# Mutating an antibody Fv against Thermococcus chorismate mutase

The target was chorismate mutase from Thermococcus: MQDRVLKIKELRGEIDRIDEEIIKLLEKRLEVAREIGTLKAAAGLPIIDNEREREVLERAKKFRRIFEAIIAVSRDVQHL

The starting Fv, with heavy (HC) and light (LC) chains each numbered sequentially, was: VH: QVQLQESGPGLVAPSQSLSITCTVSGFSLTKNVVNWVRQPPGKGLEWLGMILPRDTTVYNSALKSRLSISKDNSKSQVFLKMNSLHTDDTARYYCARAKDLVMDYWGQGTTLTVSS VL: DIVLTQSPASLSASVGETVTITCRASGNIDKKLAWYQQKQGKSPQLLVYYASKLADGVPSRFSGSGSGTQYSLKINSLQPEDFGSYYCQHYKRAPYTFGGGTKLEIK

A model of the two together, with the target as the first chain:
């Protein structure tokens, strides 16, 4: 029983480290999206690119719902 | 305190090159856009270009062949370089921070005179 | 390139008067227009962005309006500190051109 409780704590620590990396990657992705949005504005291109977004969602597979949220946040930073 | 300050050579001969430095404080070049704008004596404002946080540059197409914008994030400096100067390049040169493509903080500007 | 035509080029007015400056774009700029004030010998300062939104610290006697290709800046009850030059600028697409300016002088 103590062995299982210690394992759970260790695995939760591993989740915490993974979550930190996910947050870092999301911030970096937003930085890139922000710069893309500025270039689109400078070129007179629309912010929303339905074909590109479809490609991203198709590659996401079981993570589709998560990437729908990521795309929504990315649209917000590009409009600003 | 957001501040920008331009420094340059003041007087340059025709056909030579210009380098102007914009030193910034109170904000990070890794998170903010900086624009360059010039104003000939007694005339209006002309947008020259901008540099984005990840070093992407956008230039005024009329000047693109002679113009280069770069930066050093660690020194908080943005550089404007222009080749093949002529007397029409005489102007006051400004750097400005942009928020959402709108220039909310401007430097005092530095005057460039192109004369023989 | 989108060209901004600003009018009038110069304007004389007295303290307390109301003035309107116009900026016409050669193409639709979707309210992506800013107004700047430049006092003589000074750097430009942002007054209005997105056609009608006041920058921080700008007095409410300034107001911007417009859509599409036609925009204006209105200054109610002119104060001594309002005299100088005014520029519109669009940020729809590069190059981000300025209007030719309006010089507002004291009568």
């Amino acid at each position: 029983m103590q062995d299982r409780v210690l394992k759970i704590k260790e695995l939760r620590g591993e989740i915490d480290r993974i979550d930190e990396e996910i947050i870092k990657l999301l911030e970096k992705r937003l930085e890139v999206a922000r710069e893309i949005g500025t270039l689109k504005a400078a070129a007179g291109l629309p912010i929303i690119d339905n074909e590109r977004e479809r490609e991203v969602l198709e590659r996401a597979k079981k993570f589709r719902r998560i990437f729908e949220a990521i795309i929504a946040v990315s649209r917000d930073v590009q409009h600003l | 305190q957001v501040q920008l300050q331009e420094s340059g050579p003041g007087l340059v001969a025709p056909s030579q090159s210009l380098s102007i430095t914009c030193t910034v404080s109170g904000f990070s070049l890794t998170k903010n856009v900086v624009n360059w704008v010039r104003q000939p004596p007694g005339k209006g404002l002309e947008w020259l270009g901008m540099i984005l946080p990840r070093d992407t540059t956008v230039y005024n197409s009329a000047l693109k062949s002679r113009l280069s914008i770069s930066k050093d994030n660690s020194k908080s400096q943005v550089f404007l370089k222009m080749n093949s100067l002529h007397t029409d390049d005489t102007a006051r040169y400004y750097c400005a921070r942009a928020k959402d493509l709108v220039m909310d903080y401007w430097g005092q500007g530095t005057t460039l005179t192109v004369s023989s | 390139d989108i060209v901004l035509t600003q009018s009038p080029a110069s304007l004389s007015a007295s303290v307390g008067e109301t003035v309107t400056i116009t900026c016409r774009a050669s193409g639709n700029i979707d309210k992506k227009l800013a107004w700047y004030q430049q006092k003589q010998g000074k750097s430009p300062q942002l007054l209005v962005y997105y056609a009608s939104k006041l920058a921080d610290g700008v007095p409410s006697r300034f107001s911007g309006s417009g859509s599409g290709t036609q925009y204006s800046l209105k200054i109610n009850s002119l104060q001594p500190e309002d005299f100088g030059s005014y520029y519109c600028q669009h940020y729809k697409r590069a190059p981000y051109t300025f209007g030719g300016g309006t010089k507002l002088e004291i009568k």

Nothing here was measured: the complexes were predicted, and effects on binding were computed from their modelled interfaces.

1. HC V58T, in CDR-H2, was disfavored by the calculation relative to the starting design. The valine had rested against target A42, whereas the threonine candidate could not be placed on the target with confidence. The two side chains are nearly the same shape, so the likely cost was putting a hydroxyl where a methyl had suited the nonpolar alanine.

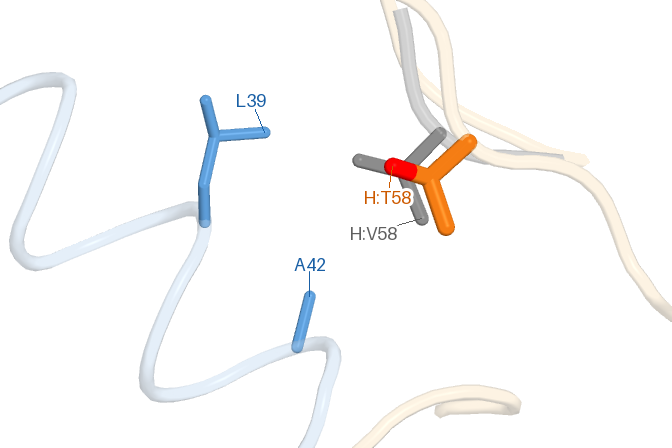
HC V58T near target L39 and A42, with the old side chain in gray, the new one in orange and target residues in blue. Only one of the repeated predictions is pictured each time, with dashes for its possible hydrogen bonds; the text counts only contacts that most of the models share.

2. HC D100R, a charge reversal in CDR-H3, left predicted binding about the same. The aspartate had only grazed target L80, and the arginine found no consistent partner. With opposite charges faring alike, this side chain seemed to contribute little to the interface. The mutation was not kept.

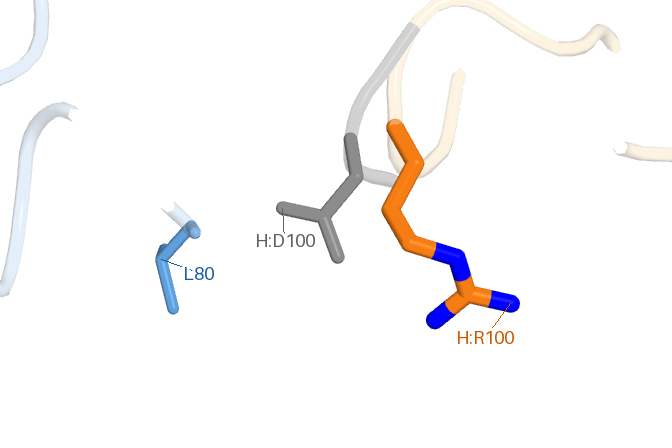
HC D100R, shown with target L80.

3. LC K92R, in CDR-L3, was neither favored nor disfavored by the calculation. Lysine and arginine each made only a glancing contact with target A41. Exchanging one long, positive side chain for another at the edge of the site apparently changed little, and the starting design remained the parent.

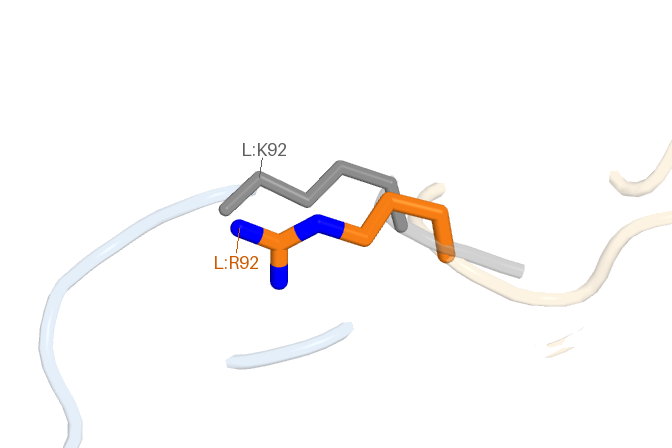
LC K92R, with no target residue near enough to be drawn.

4. HC R54L, in CDR-H2, was predicted to improve binding. The arginine had formed a salt bridge with target E31 while lying against V32 and E35. Leucine gave up the salt bridge but kept that packing and the backbone hydrogen bond to E35. A compact hydrophobic group may have suited the valine and the aliphatic part of the glutamate better, since a surface ion pair often barely repays the cost of desolvating and ordering an arginine. This candidate became the parent.

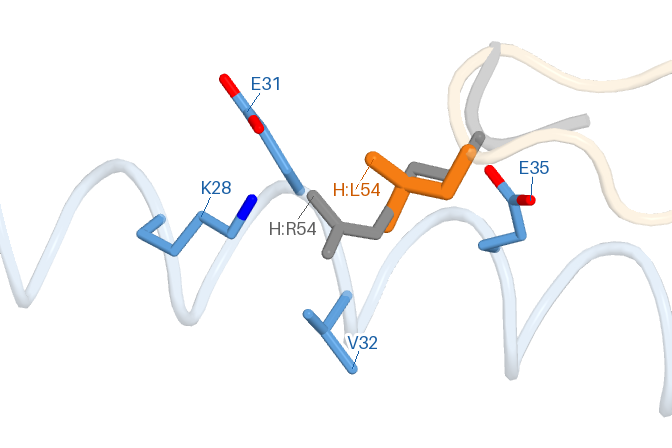
HC R54L beside target K28, E31, V32 and E35.

5. The calculation favored HC P53W, at the neighboring position in CDR-H2. Proline had scarcely reached target E35, but tryptophan lay against R34, E35 and T38 and added a backbone hydrogen bond to E35. The indole is broad enough to span a turn of the target helix, and replacing proline also frees a backbone NH, so both changes plausibly helped. The mutation was carried forward, making HC R54L+P53W the parent.

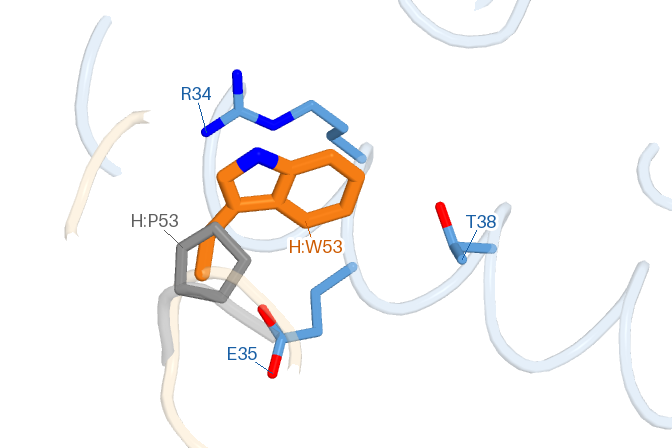
HC P53W alongside target R34, E35 and T38.

6. HC L54W was predicted to impair binding severely. In the parent, leucine contacted target V32 and E35 and made a backbone hydrogen bond to E35; with tryptophan, no reliable arrangement of the complex emerged. There were thus no new contacts to interpret, but the indole may have been too bulky to let this part of the loop sit against the helix.

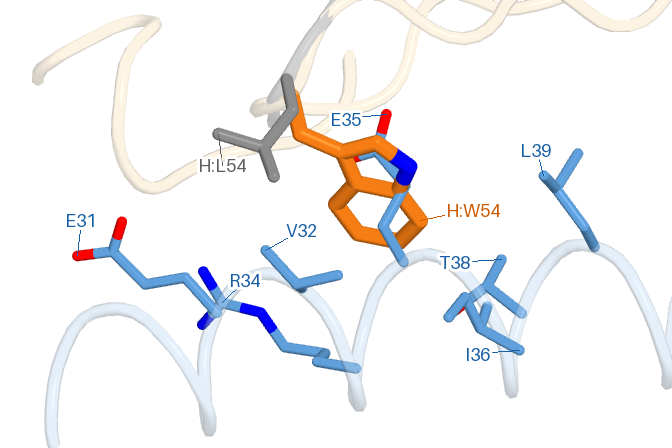
HC L54W laid onto the parent's pose, among target residues including E31, V32, E35 and I36.

7. HC L54Y was strongly disfavored by the calculation. Tyrosine retained the leucine's contacts with target V32 and E35, including the backbone hydrogen bond, and added both packing and a hydrogen bond with E31. These contacts did not explain the loss. Taken with the tryptophan result, it suggested that a large aromatic ring fitted poorly here even when it reached more of the target.

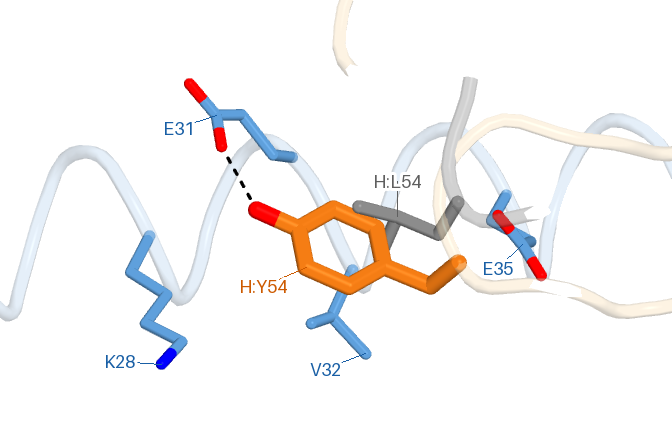
HC L54Y with target K28, E31, V32 and E35.

8. For LC Y96R, in CDR-L3, binding was predicted to be greatly impaired. The tyrosine had leaned on target A42, while the arginine made no persistent contact with the target. An alanine methyl offers nothing to a positive charge, and the flexible side chain was probably a poor substitute for the firm surface of a ring.

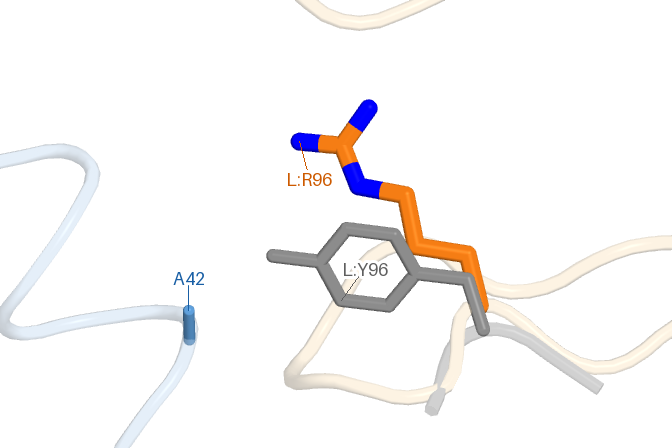
LC Y96R and target A42.

9. The calculation strongly disfavored HC T56V, in CDR-H2. Threonine had hydrogen-bonded to target E35 through both backbone and side chain, and had packed against E35 and L39. The valine candidate gave no trustworthy binding geometry. Because valine keeps the branched shape but has a methyl in place of the hydroxyl, the result pointed to that hydroxyl as an important partner for the E35 carboxylate.

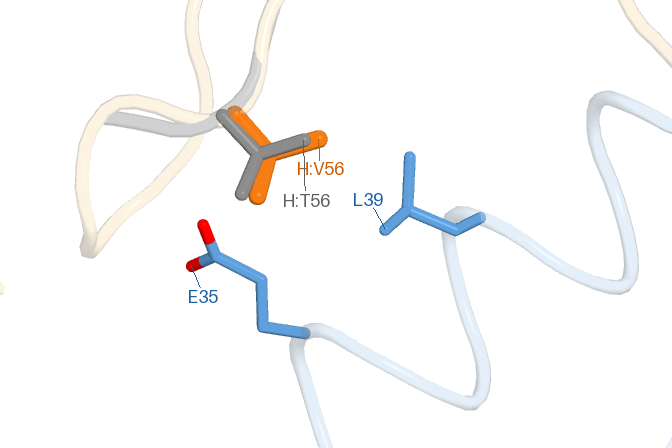
HC T56V superimposed on the parent's pose, with target E35 and L39.

10. LC Y96D was predicted to impair binding by a wide margin. The parent's tyrosine met target A42, but with aspartate the placement of the Fv became uncertain. A short, charged side chain would be unlikely to fill the space left by the ring, and would be costly to shield from water next to a nonpolar residue.

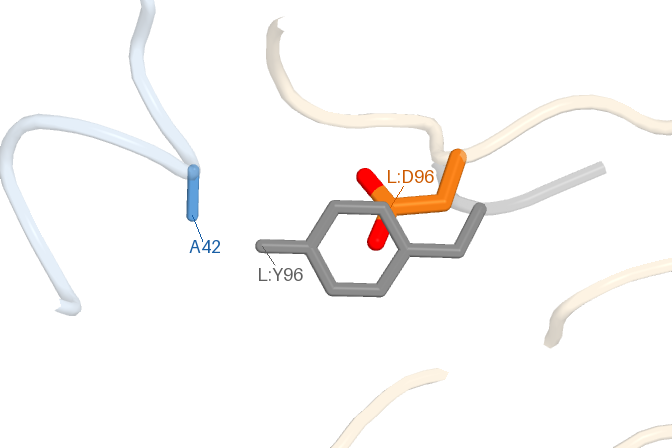
LC Y96D, shown with target A42.

11. LC Y96I was heavily disfavored by the calculation. Isoleucine lost the tyrosine's contact with target A42 and established no stable replacement. Hydrophobic character alone therefore seemed insufficient at this position, perhaps because a shorter, beta-branched side chain could not reproduce the reach and flat face of the ring.

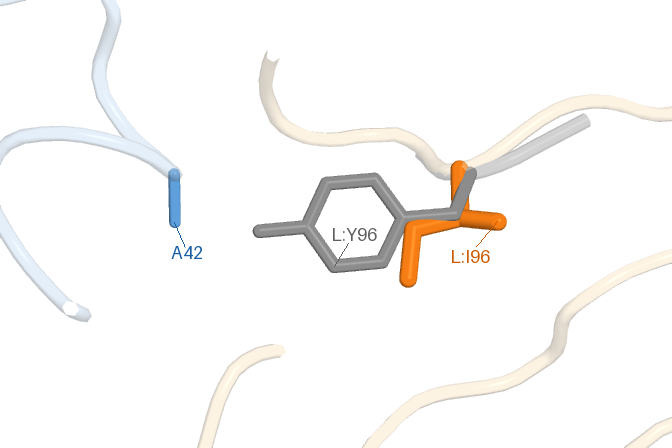
LC Y96I in a close-up with target A42.

12. HC L52F, in CDR-H2, was predicted to impair binding sharply. The parent's leucine nestled against target E35, T38 and L39, on adjacent turns of the helix, whereas the phenylalanine candidate had no well-defined position on the target. The larger, more rigid ring may not have fitted there without displacing the loop and its hydrogen bonds to E35.

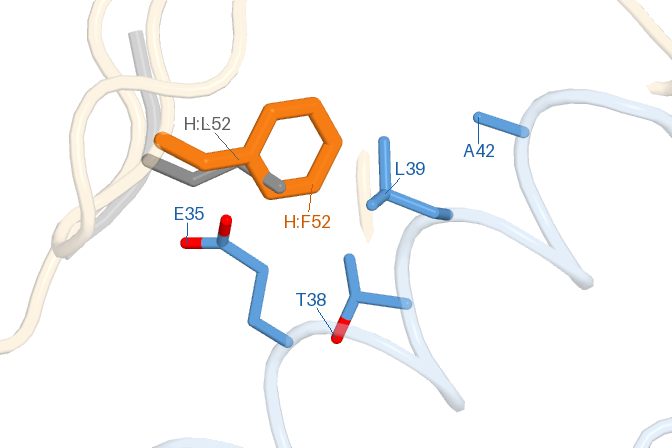
HC L52F among target E35, T38, L39 and A42.

13. The calculation disfavored HC W53F. Phenylalanine kept the contact with target R34 and the backbone hydrogen bond to E35, but lost the tryptophan's packing against E35 and T38. This suggested that the earlier gain at this position involved more than removing proline, and that the wider surface of the indole mattered. Tryptophan stayed in the parent.

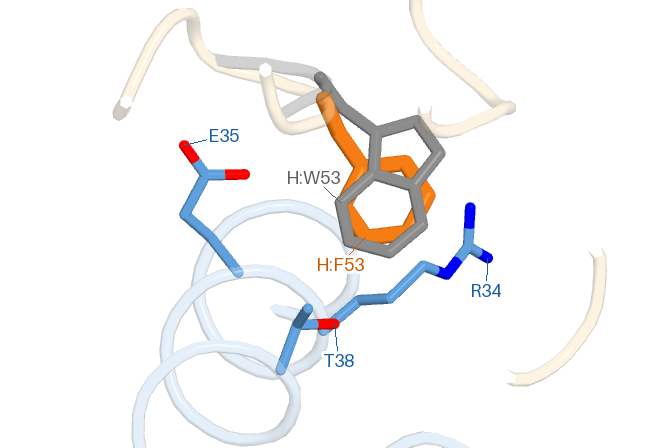
HC W53F beside target R34, E35 and T38.

14. HC T56S was predicted to improve binding. Serine made the same backbone and side-chain hydrogen bonds to target E35 as threonine, and still lay against E35 and L39, so the contacts did not account for the gain. One reading, consistent with the valine result, was that the hydroxyl did the useful work and could settle more easily without the adjacent methyl. The parent became HC R54L+P53W+T56S.

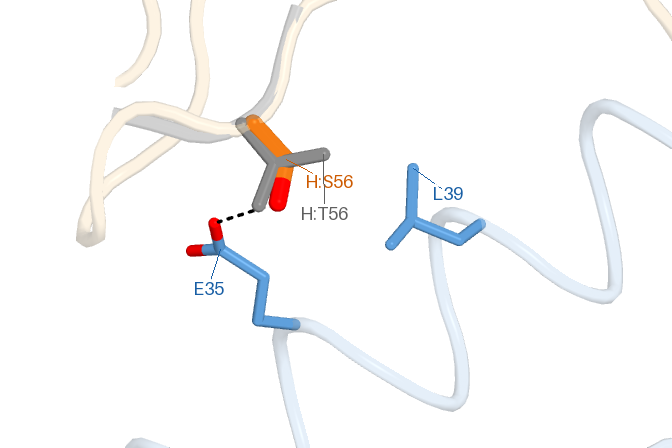
HC T56S next to target E35 and L39.

15. LC Y96L was disfavored by the calculation. Unlike tyrosine, leucine held no consistent contact with target A42 or any other target residue. The penalty was smaller than for arginine, aspartate or isoleucine, although those had been compared with a different parent. None of these replacements was aromatic, which supported the inference that the ring was needed to reach A42.

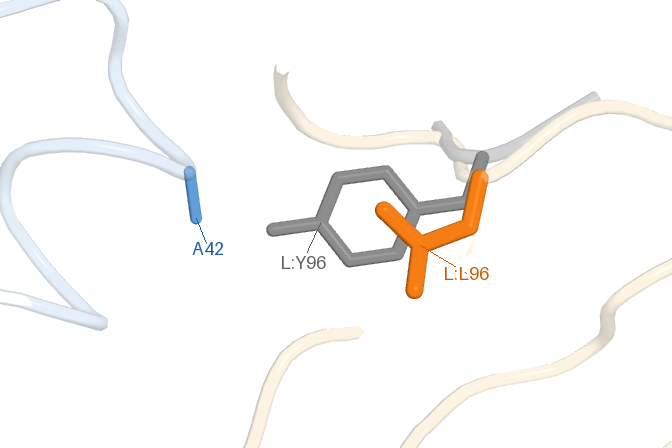
LC Y96L together with target A42.

16. HC L54A was predicted to impair binding. Alanine preserved the backbone hydrogen bond to target E35 but lost the leucine's packing against V32 and E35. The benefit of leucine thus appeared to depend on its own nonpolar surface, with alanine too small to supply it and the aromatic residues probably too large to fit well. Leucine was retained.

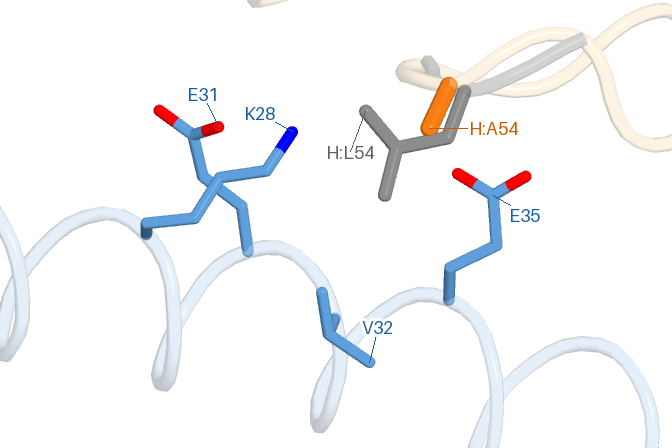
HC L54A near target K28, E31, V32 and E35.

The best design overall carried HC R54L+P53W+T56S, all in CDR-H2, with the LC unchanged. It was strongly favored over the starting design by the calculation, and its interface was predicted with moderate confidence.

Its sequence was: VH: QVQLQESGPGLVAPSQSLSITCTVSGFSLTKNVVNWVRQPPGKGLEWLGMILWLDSTVYNSALKSRLSISKDNSKSQVFLKMNSLHTDDTARYYCARAKDLVMDYWGQGTTLTVSS VL: DIVLTQSPASLSASVGETVTITCRASGNIDKKLAWYQQKQGKSPQLLVYYASKLADGVPSRFSGSGSGTQYSLKINSLQPEDFGSYYCQHYKRAPYTFGGGTKLEIK

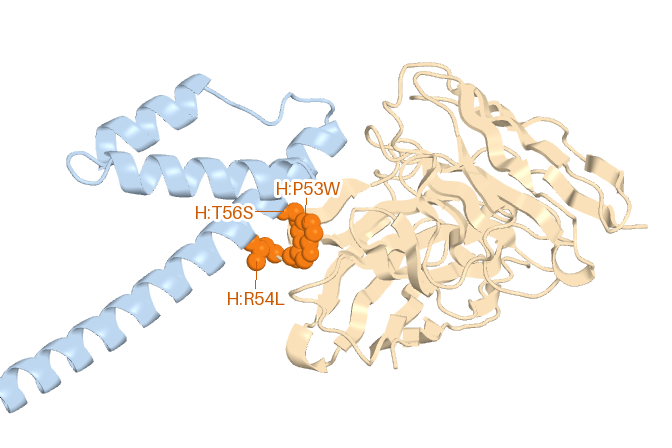
The whole final complex, with the target in pale blue, the Fv in pale orange and the side chains of HC R54L+P53W+T56S as orange spheres.

Taken together, the predictions favored a binder that laid CDR-H2 along the target helix from E31 to A42, with E35 at the center. That glutamate took backbone hydrogen bonds from HC W53, L54 and S56, and a side-chain hydrogen bond from HC S56. The preferred side chains were a broad aromatic at HC 53 to cover target R34, E35 and T38, a medium aliphatic at HC 54 against target V32 and E35, and a small hydroxyl-bearing residue at HC 56. At HC 52, facing target E35, T38 and L39, leucine was preferred to phenylalanine.

At the end of the helix, the predictions favored keeping the nonpolar HC V58 and the aromatic LC Y96 against target A42. LC A94 also packed there and made a main-chain hydrogen bond with A42, while LC R93 lay against target G44 in the following loop, though neither LC position was varied. The mutations at the peripheral HC 100 and LC 92 made little difference.

The changes to avoid, by these calculations, were aromatic bulk at HC 52 or 54, a smaller ring at HC 53, truncation at HC 54, loss of the hydroxyl at HC 56, an added hydroxyl at HC 58, and charged or aliphatic replacements for LC Y96. Neither a salt bridge nor a hydrogen bond from HC 54 to target E31 brought an advantage over leucine. What the predictions rewarded was well-fitted nonpolar packing around an intact set of hydrogen bonds to target E35.